Client: The target is a MIF4G-like type 1 domain-containing protein.

Target sequence: MIIYGQHNIYSFRLFDYTDCPEGPILPGAHSIERFLIEEHLHSIIEMYHLERKDCAAHLLNFPYKLKIPLEYCIVEVIFAELLHMPTPRYLEIAYGAILIELCKLQPSTMPQVLAQATEMLFMRIDSMNVSCFDRFVNWFSYHLSNFQFRWSWEDWDSCLTLDEDHPKPKFIRETMLKCMRYAYYLKMC

Starting minibinder: MDYEFNREERIRSLKALLAIVQEAKDYFVKLSSDEGDPLMAKVVQDFFSDIYDTFKKELDEVEAQ

The predicted pose of the binder on its target:
């Protein structure tokens, strides 16, 4: 069961083992291994969330990285904190900045994992409370502005035929509107 | 994110993005006009038109390759 907007960050689940490519197996959602990995990753964020480059580097240097699908664990933990209730655990903008640094350090893998997480959150957006919806809009618009809005938009344009009050087209429109915050960046290109 | 699309993937993505930007423009311009705020409607129209034109130029360039 995937639950967004949880007060207990260890109840947040985005991925299971079937979402990961061939290789190390993501430990089961209720396993002690999964809990210990997540607690360690949460501790790294607690220590370094104000230092985005250090945080990203320590997350990727996790000591058991060859035995687990580390990028999936990292992304899930970051979204668990961003979508925490009643507020994000730390500064909302720090999570966006850390994710950008992770993509810079692992450009061949991290963007794909993050795109997968984004799609999974989007598919479940109708079960997202209003605060988490707004945080997801804010994060995604910020992230896209750093990548010239490169995204597989053809996977989402069919949502335009849904009722205009449906959460999916609403999310897409709100994401585009939030780009006004970044209009200065677009004009510099 | 890894957004290295081949030419055909980029063309499909840009066409979908333009449709999305146009729909958002139409929606928010109408919303601002219906609320009786013609200055906001103008701001929104200009903003989305600039975004549309930017990505339309990119699409034209990719299609010309």
């Amino acid at each position: 069961m995937i639950i967004y907007g949880q007060h207990n960050i260890y109840s947040f689940r985005l991925f299971d083992y079937t979402d990961c490519p061939e290789g190390p197996i993501l430990p089961g959602a209720h396993s002690i291994e999964r809990f210990l990995i997540e607690e360690h990753l949460h501790s790294i964020i607690e220590m370094y969330h104000l230092e985005r480059k250090d945080c990203a580097a320590h997350l990727l240097n996790f000591p058991y990285k060859l035995k687990i699908p580390l990028e999936y664990c990292i992304v899930e933990v970051i979204f668990a904190e961003l979508l925490h209730m009643p507020t994000p655990r730390y500064l909302e903008i720090a999570y966006g900045a850390i994710l950008i640094e992770l993509c810079k350090l692992q450009p061949s893998t991290m963007p794909q994992v993050l795109a997968q997480a984004t799609e999974m959150l989007f598919m479940r957006i109708d079960s997202m409370n209003v605060s988490c919806f707004d945080r997801f809009v804010n994060w995604f618009s910020y992230h896209l502005s750093n990548f010239q809005f490169r995204w597989s938009w053809e996977d989402w344009d069919s949502c335009l035929t849904l009722d205009e009050d449906h959460p999916k087209p609403k999310f897409i429109r709100e994401t585009m509107l939030k780009c006004m915050r970044y209009a200065y960046y677009l004009k510099m290109c | 994110m890894d957004y290295e699309f081949n030419r055909e993937e980029r063309i499909r993505s840009l066409k979908a993005l333009l449709a999305i930007v146009q729909e958002a423009k139409d929606y928010f311009v109408k919303l601002s006009s219906d609320e009786g705020d013609p200055l906001m409607a103008k701001v929104v129209q200009d903003f989305f038109s600039d975004i549309y034109d930017t990505f339309k130029k990119e699409l034209d360039e990719v299609e010309a390759q």

Consultant: All structures and binding outcomes here are computed predictions, not measurements.

Client: How does mutating binder Glu23 to Tyr affect the favourability of binding?

Consultant: Predicted favourability rises sharply. Glu23 lies against target Leu160 and forms a salt bridge with target Arg173. Tyrosine keeps both neighbours, hydrogen-bonds to the arginine and also reaches target Pro169. Its ring probably covers this partly nonpolar patch better. Tyr23 enters the parent sequence, the best design so far.

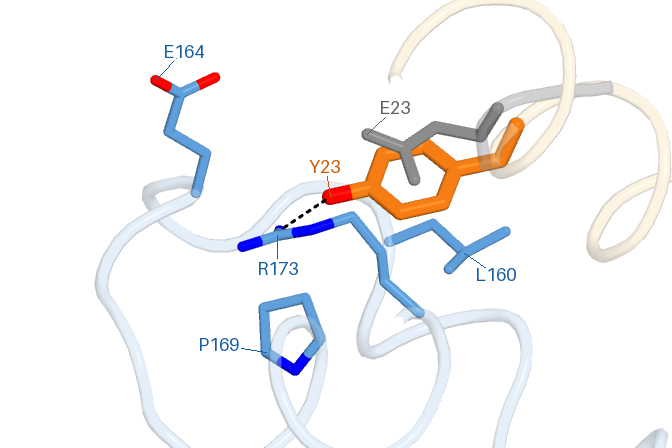
Binder Glu23 to Tyr, with the old side chain gray, the new one orange, and target Leu160, Glu164, Pro169 and Arg173 blue. Here and below, any dashes link polar atoms that lie close in one sampled model; the description keeps to bonds found in a majority of the models.

Client: Rate Met1 to Asp, Phe5 to Ser and Leu17 to His together: helps, hurts, or neutral?

Consultant: Hurts, by prediction, so the parent sequence stays. Binder position 1 loses its faint target contacts, position 5 leaves target Trp151, and His17 keeps target Trp153 but loses Phe149. Polar replacements plausibly suit this aromatic surface poorly, though no single mutation can be blamed.

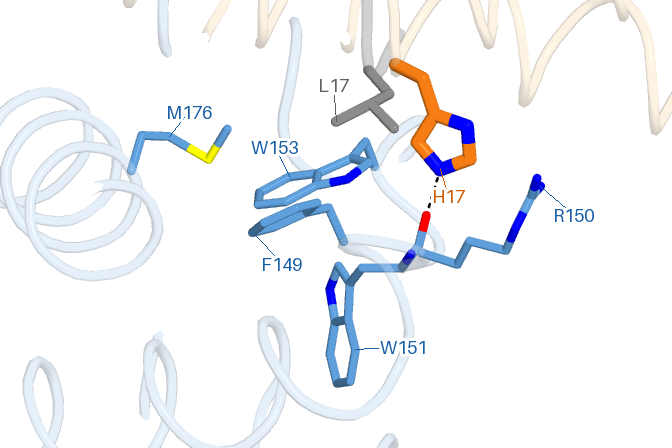
Binder Leu17 to His, with target Phe149, Trp151, Trp153 and Met176.

Client: Would one anticipate the Val44 to Ala candidate binding less well than the parent sequence?

Consultant: No, better binding is anticipated, and Ala44 is carried forward. Valine, on the binder's second helix, rests against target Met180, which alanine only grazes. Elsewhere, binder Arg12 gains a salt bridge with target Glu154, while binder Phe5 leaves target Trp151. A smaller side chain may let the helices settle differently, but the local contacts don't explain the gain.

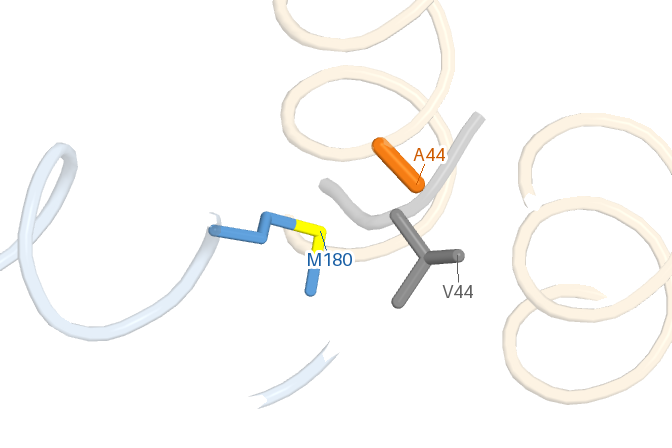
Binder Val44 to Ala, with target Met180.

Client: Would Phe47 to Lys be preferred for engaging the target?

Consultant: No, the parent sequence is predicted to bind better. Binder Phe47 sits among target Phe149, Cys179, Met180 and Ala183. Lysine keeps only Met180 of these and adds target Tyr184. A charged, flexible chain seems a poor substitute for a ring in this hydrophobic patch.

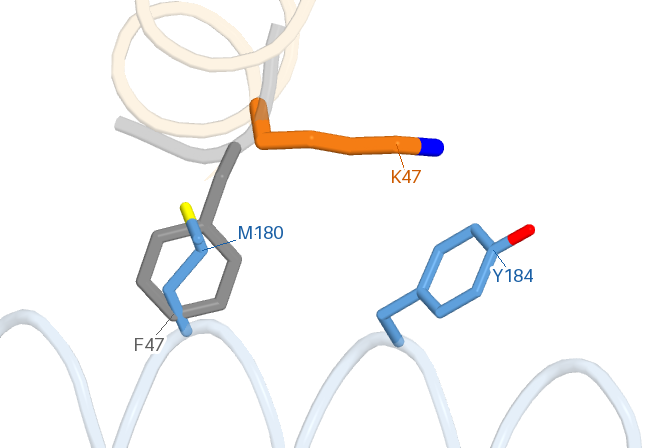
Binder Phe47 to Lys, with the old binder overlaid on the new pose beside target Met180 and Tyr184.

Client: What is your verdict on Val43 to Ile: a help, a hindrance, or neither?

Consultant: Neither, in the models. Both residues reach from the second helix to target Met180 and Tyr184, so the extra carbon finds no new partner. Val43 stays.

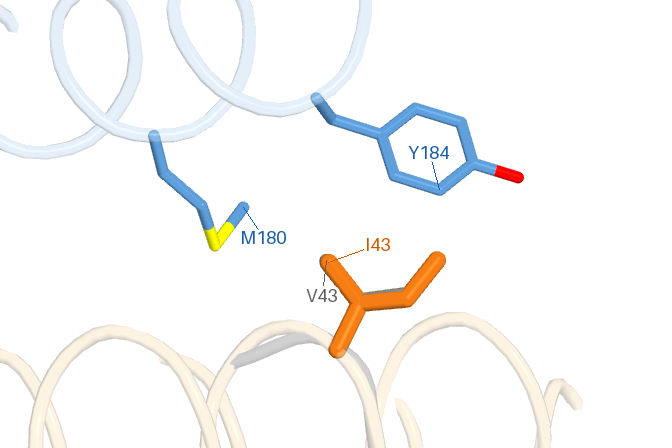
Binder Val43 to Ile, with target Met180 and Tyr184.

Client: Assess whether combining Ser13 to Met, Ala24 to Tyr and Phe28 to Val damages binding.

Consultant: It does; predicted binding suffers, and none of these first-helix mutations is kept. Met13 touches target Ser152 and Trp153 but loses serine's hydrogen bonds to the target backbone at Trp151 and Trp153. Position 24 trades target Met176 for Leu160, Ile172, Arg173 and a backbone hydrogen bond at Pro169. Position 28 exchanges target Arg173 and Leu177 for Met180. The losses may outweigh the additions, but the effects can't be separated.

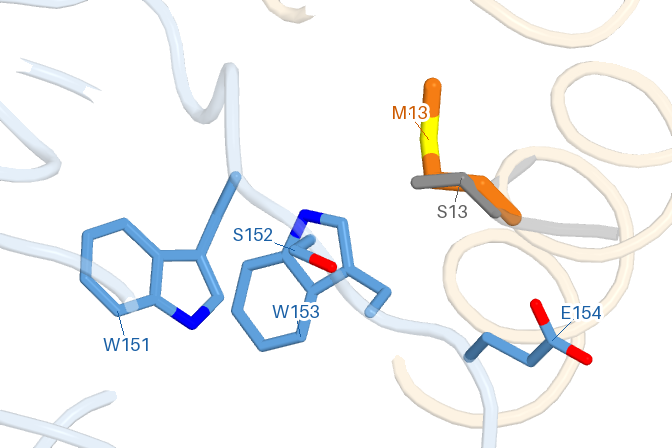
Binder Ser13 to Met, with target Trp151, Ser152, Trp153 and Glu154.

Client: What does Phe48 to Val do to the favourability of binding?

Consultant: It drops steeply in the prediction. Phe48 extends from the second helix onto target Met176 and Met180, whereas valine makes no lasting contact. Methionines pack well against aromatic rings, and valine is probably too short to reach them. Phe48 stays.

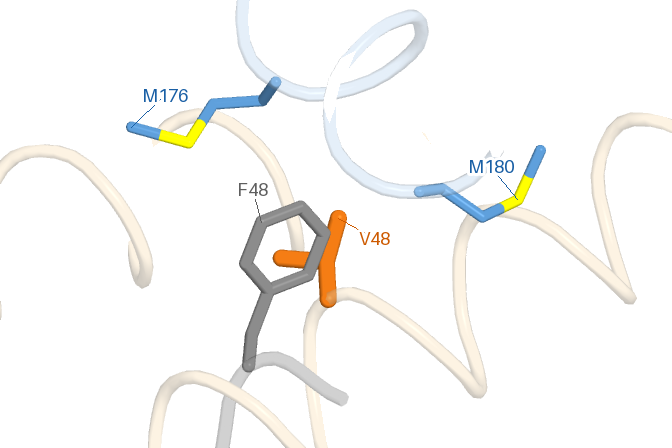
Binder Phe48 to Val, with target Met176 and Met180.

Client: Does Phe28 to Trp help, hurt, or make no difference?

Consultant: It hurts modelled binding and is dropped. Tryptophan retains phenylalanine's contacts with target Arg173 and Leu177, adding target Glu174 and a hydrogen bond to the arginine's backbone. However, binder Tyr3 loses target Trp151 and Ser152. The larger ring may shift the binder at a cost elsewhere.

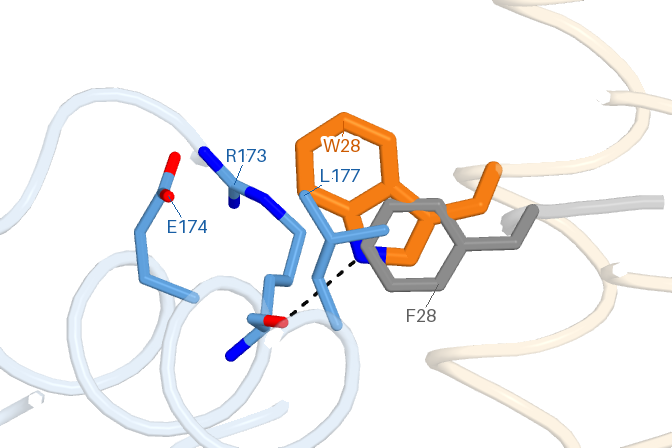
Binder Phe28 to Trp, with target Arg173, Glu174 and Leu177.

Client: Is weaker binding predicted for Asp2 to Ser?

Consultant: No, comparable binding is expected. In the binder's opening loop, aspartate only brushes target Gln112, and serine adds similarly faint contacts with target Pro107 and Pro111. The parent sequence is unchanged.

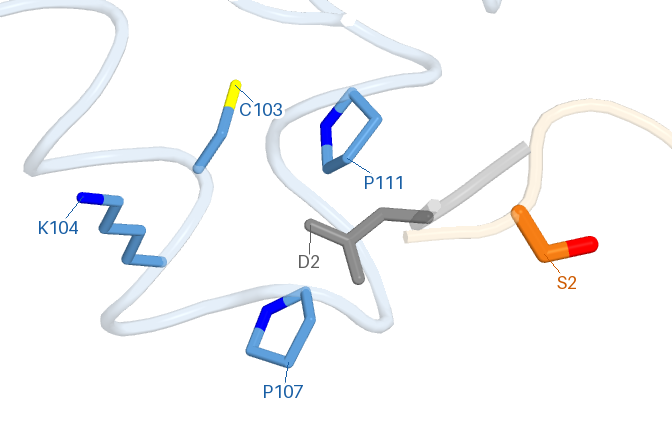
Binder Asp2 to Ser, with target Cys103, Lys104, Pro107 and Pro111.

Client: Would the Asp2 to Leu candidate be preferred over the parent sequence?

Consultant: No, neither is predicted to bind better. Leucine settles against target Pro111 and Phe147, but binder Met1 loses that same phenylalanine, so the changes may cancel.

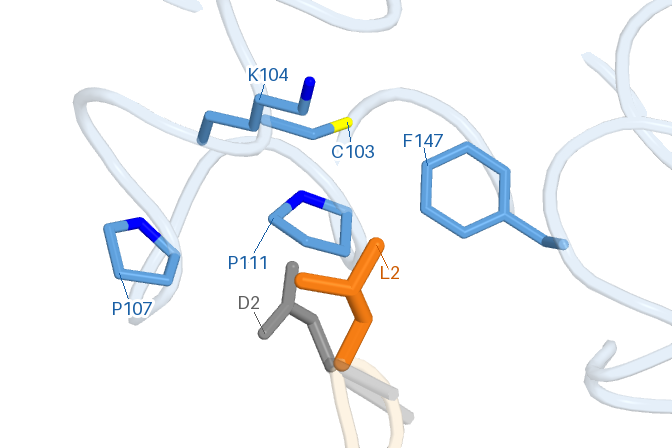
Binder Asp2 to Leu, with target Pro107, Pro111 and Phe147.

Client: Is Tyr27 to Phe a help, a hindrance, or neither?

Consultant: Neither, as computed. Both rings lie against target Glu164 and Arg173, suggesting that the hydroxyl adds little at this first-helix position. Tyr27 stays.

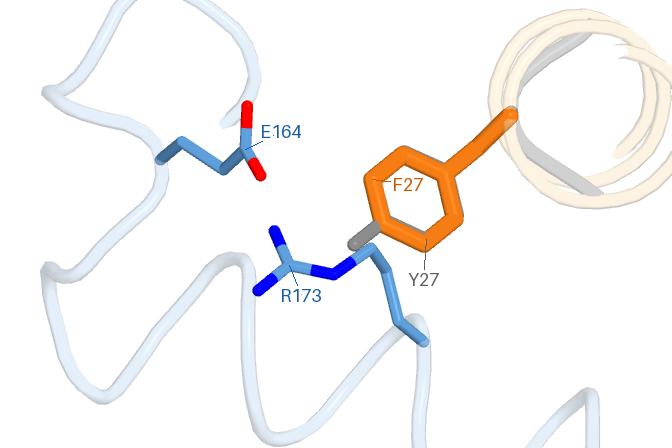
Binder Tyr27 to Phe, with target Glu164 and Arg173.

Client: Assess whether Tyr27 to Arg, Phe28 to Val and Phe48 to Met together damage binding.

Consultant: They do; predicted binding weakens, so the candidate is set aside. Arg27 adds a salt bridge with target Glu164, but Val28 trades target Arg173 for Met176, and Met48 keeps target Met176 while losing Met180. Removing three rings may cost more than the charge pairing returns, although their individual shares are unknown.

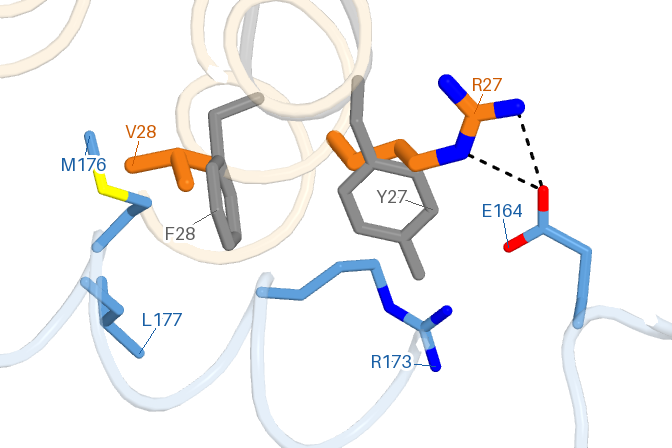
Binder Tyr27 to Arg and Phe28 to Val, with target Glu164, Arg173, Met176 and Leu177.

Client: How is the favourability of binding affected by Asp2 to Glu?

Consultant: It is essentially unaffected in the models. The longer acid keeps the charge and merely skims target Pro107, Pro111 and Gln112. Asp2 remains.

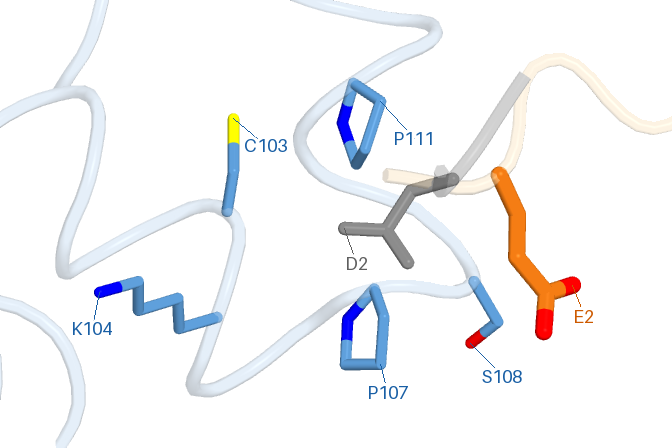
Binder Asp2 to Glu, with target Pro107, Ser108 and Pro111.

Client: Rate Met1 to Leu: helps, hurts, or neutral?

Consultant: Neutral, by prediction. Leucine keeps methionine's contact with target Phe147 and adds target Cys103, Pro107 and Pro111. Extra packing may count for little at a potentially mobile chain end. Met1 stays.

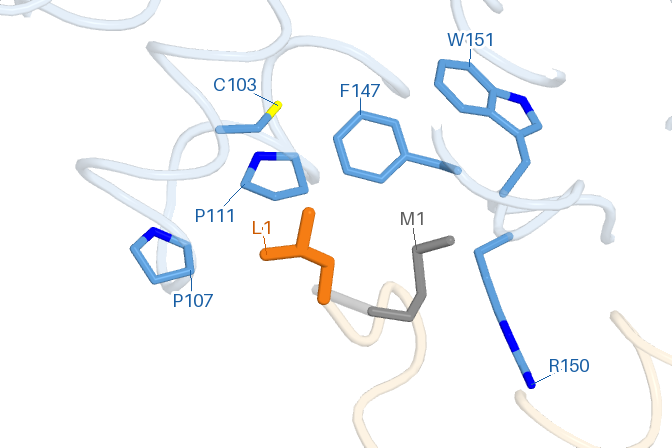
Binder Met1 to Leu, with target Cys103, Pro107, Pro111 and Phe147.

Client: Would weaker binding be expected with Tyr3 to Phe, Ser13 to Asn and Ser32 to Phe combined?

Consultant: No, better binding is predicted, and all three join the parent sequence. In the loop, Phe3 keeps target Pro111, Ala115, Trp151 and Ser152, exchanging Arg150 for Gln112. Asn13 preserves the hydrogen bond to target Trp151's backbone, while the one to Trp153 gives way to packing. On the first helix, Phe32 reaches target Met180, where serine has no stable contact. That added hydrophobic coverage may contribute, but no candidate isolates it.

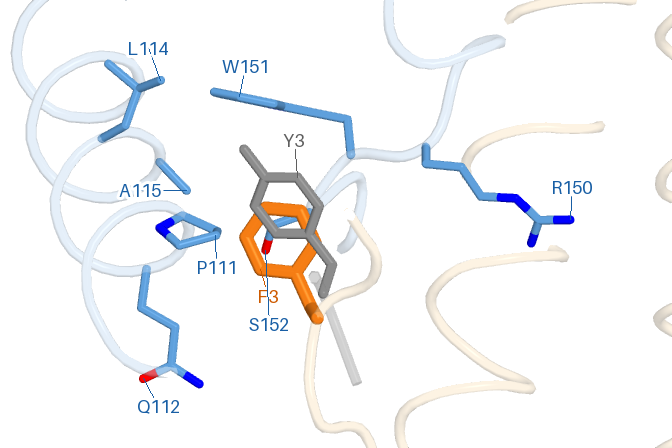
Binder Tyr3 to Phe, with target Pro111, Gln112, Ala115, Trp151 and Ser152.

Client: Would Phe47 to Ile be preferred over this parent sequence?

Consultant: No, predicted binding is about equal, so Phe47 stays. Isoleucine keeps target Met180 and Ala183, loses Phe149 and Cys179, and gains Tyr184. Meanwhile, binder Leu17 picks up target Phe149. Together with the lysine result, this suggests that hydrophobicity matters more here than aromaticity.

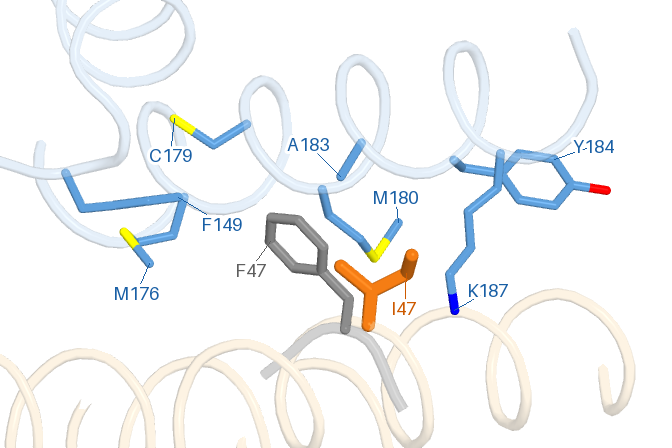
Binder Phe47 to Ile, with target Phe149, Cys179, Met180, Ala183 and Tyr184.

Client: Which candidate ranks best overall?

Consultant: The one carrying Tyr3 to Phe, Ser13 to Asn, Glu23 to Tyr, Ser32 to Phe and Val44 to Ala. It is predicted to bind far better than the start, with a confidently modelled interface.

Its sequence: MDFEFNREERIRNLKALLAIVQYAKDYFVKLFSDEGDPLMAKVAQDFFSDIYDTFKKELDEVEAQ

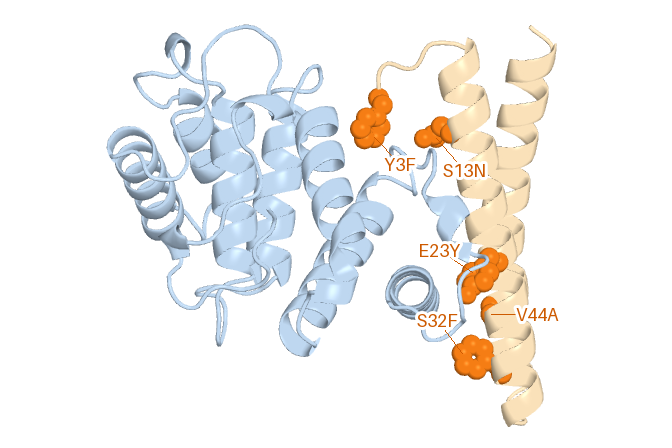
The whole final complex, with the target pale blue, the binder pale orange, and side chains differing from the start as orange spheres.

Client: What does this target want from a binder?

Consultant: The predictions favor hydrophobic coverage of the target helix running through Arg173, Met176 and Met180. The strongest evidence is for binder Tyr23, combining a ring with a hydrogen bond, and Phe48, spanning both methionines. They also favor phenylalanine over tryptophan at binder position 28, a nonpolar residue at 47 and a small one at 44. Binder Phe3, Phe32 and a hydrogen-bonding residue at 13 have support only in combination, while the single mutations at 1, 2, 27 and 43 change little.

The predictions argue against shrinking binder position 48, putting lysine at 47, or making 1, 5 and 17 polar together. Added contacts alone do not guarantee better predicted binding.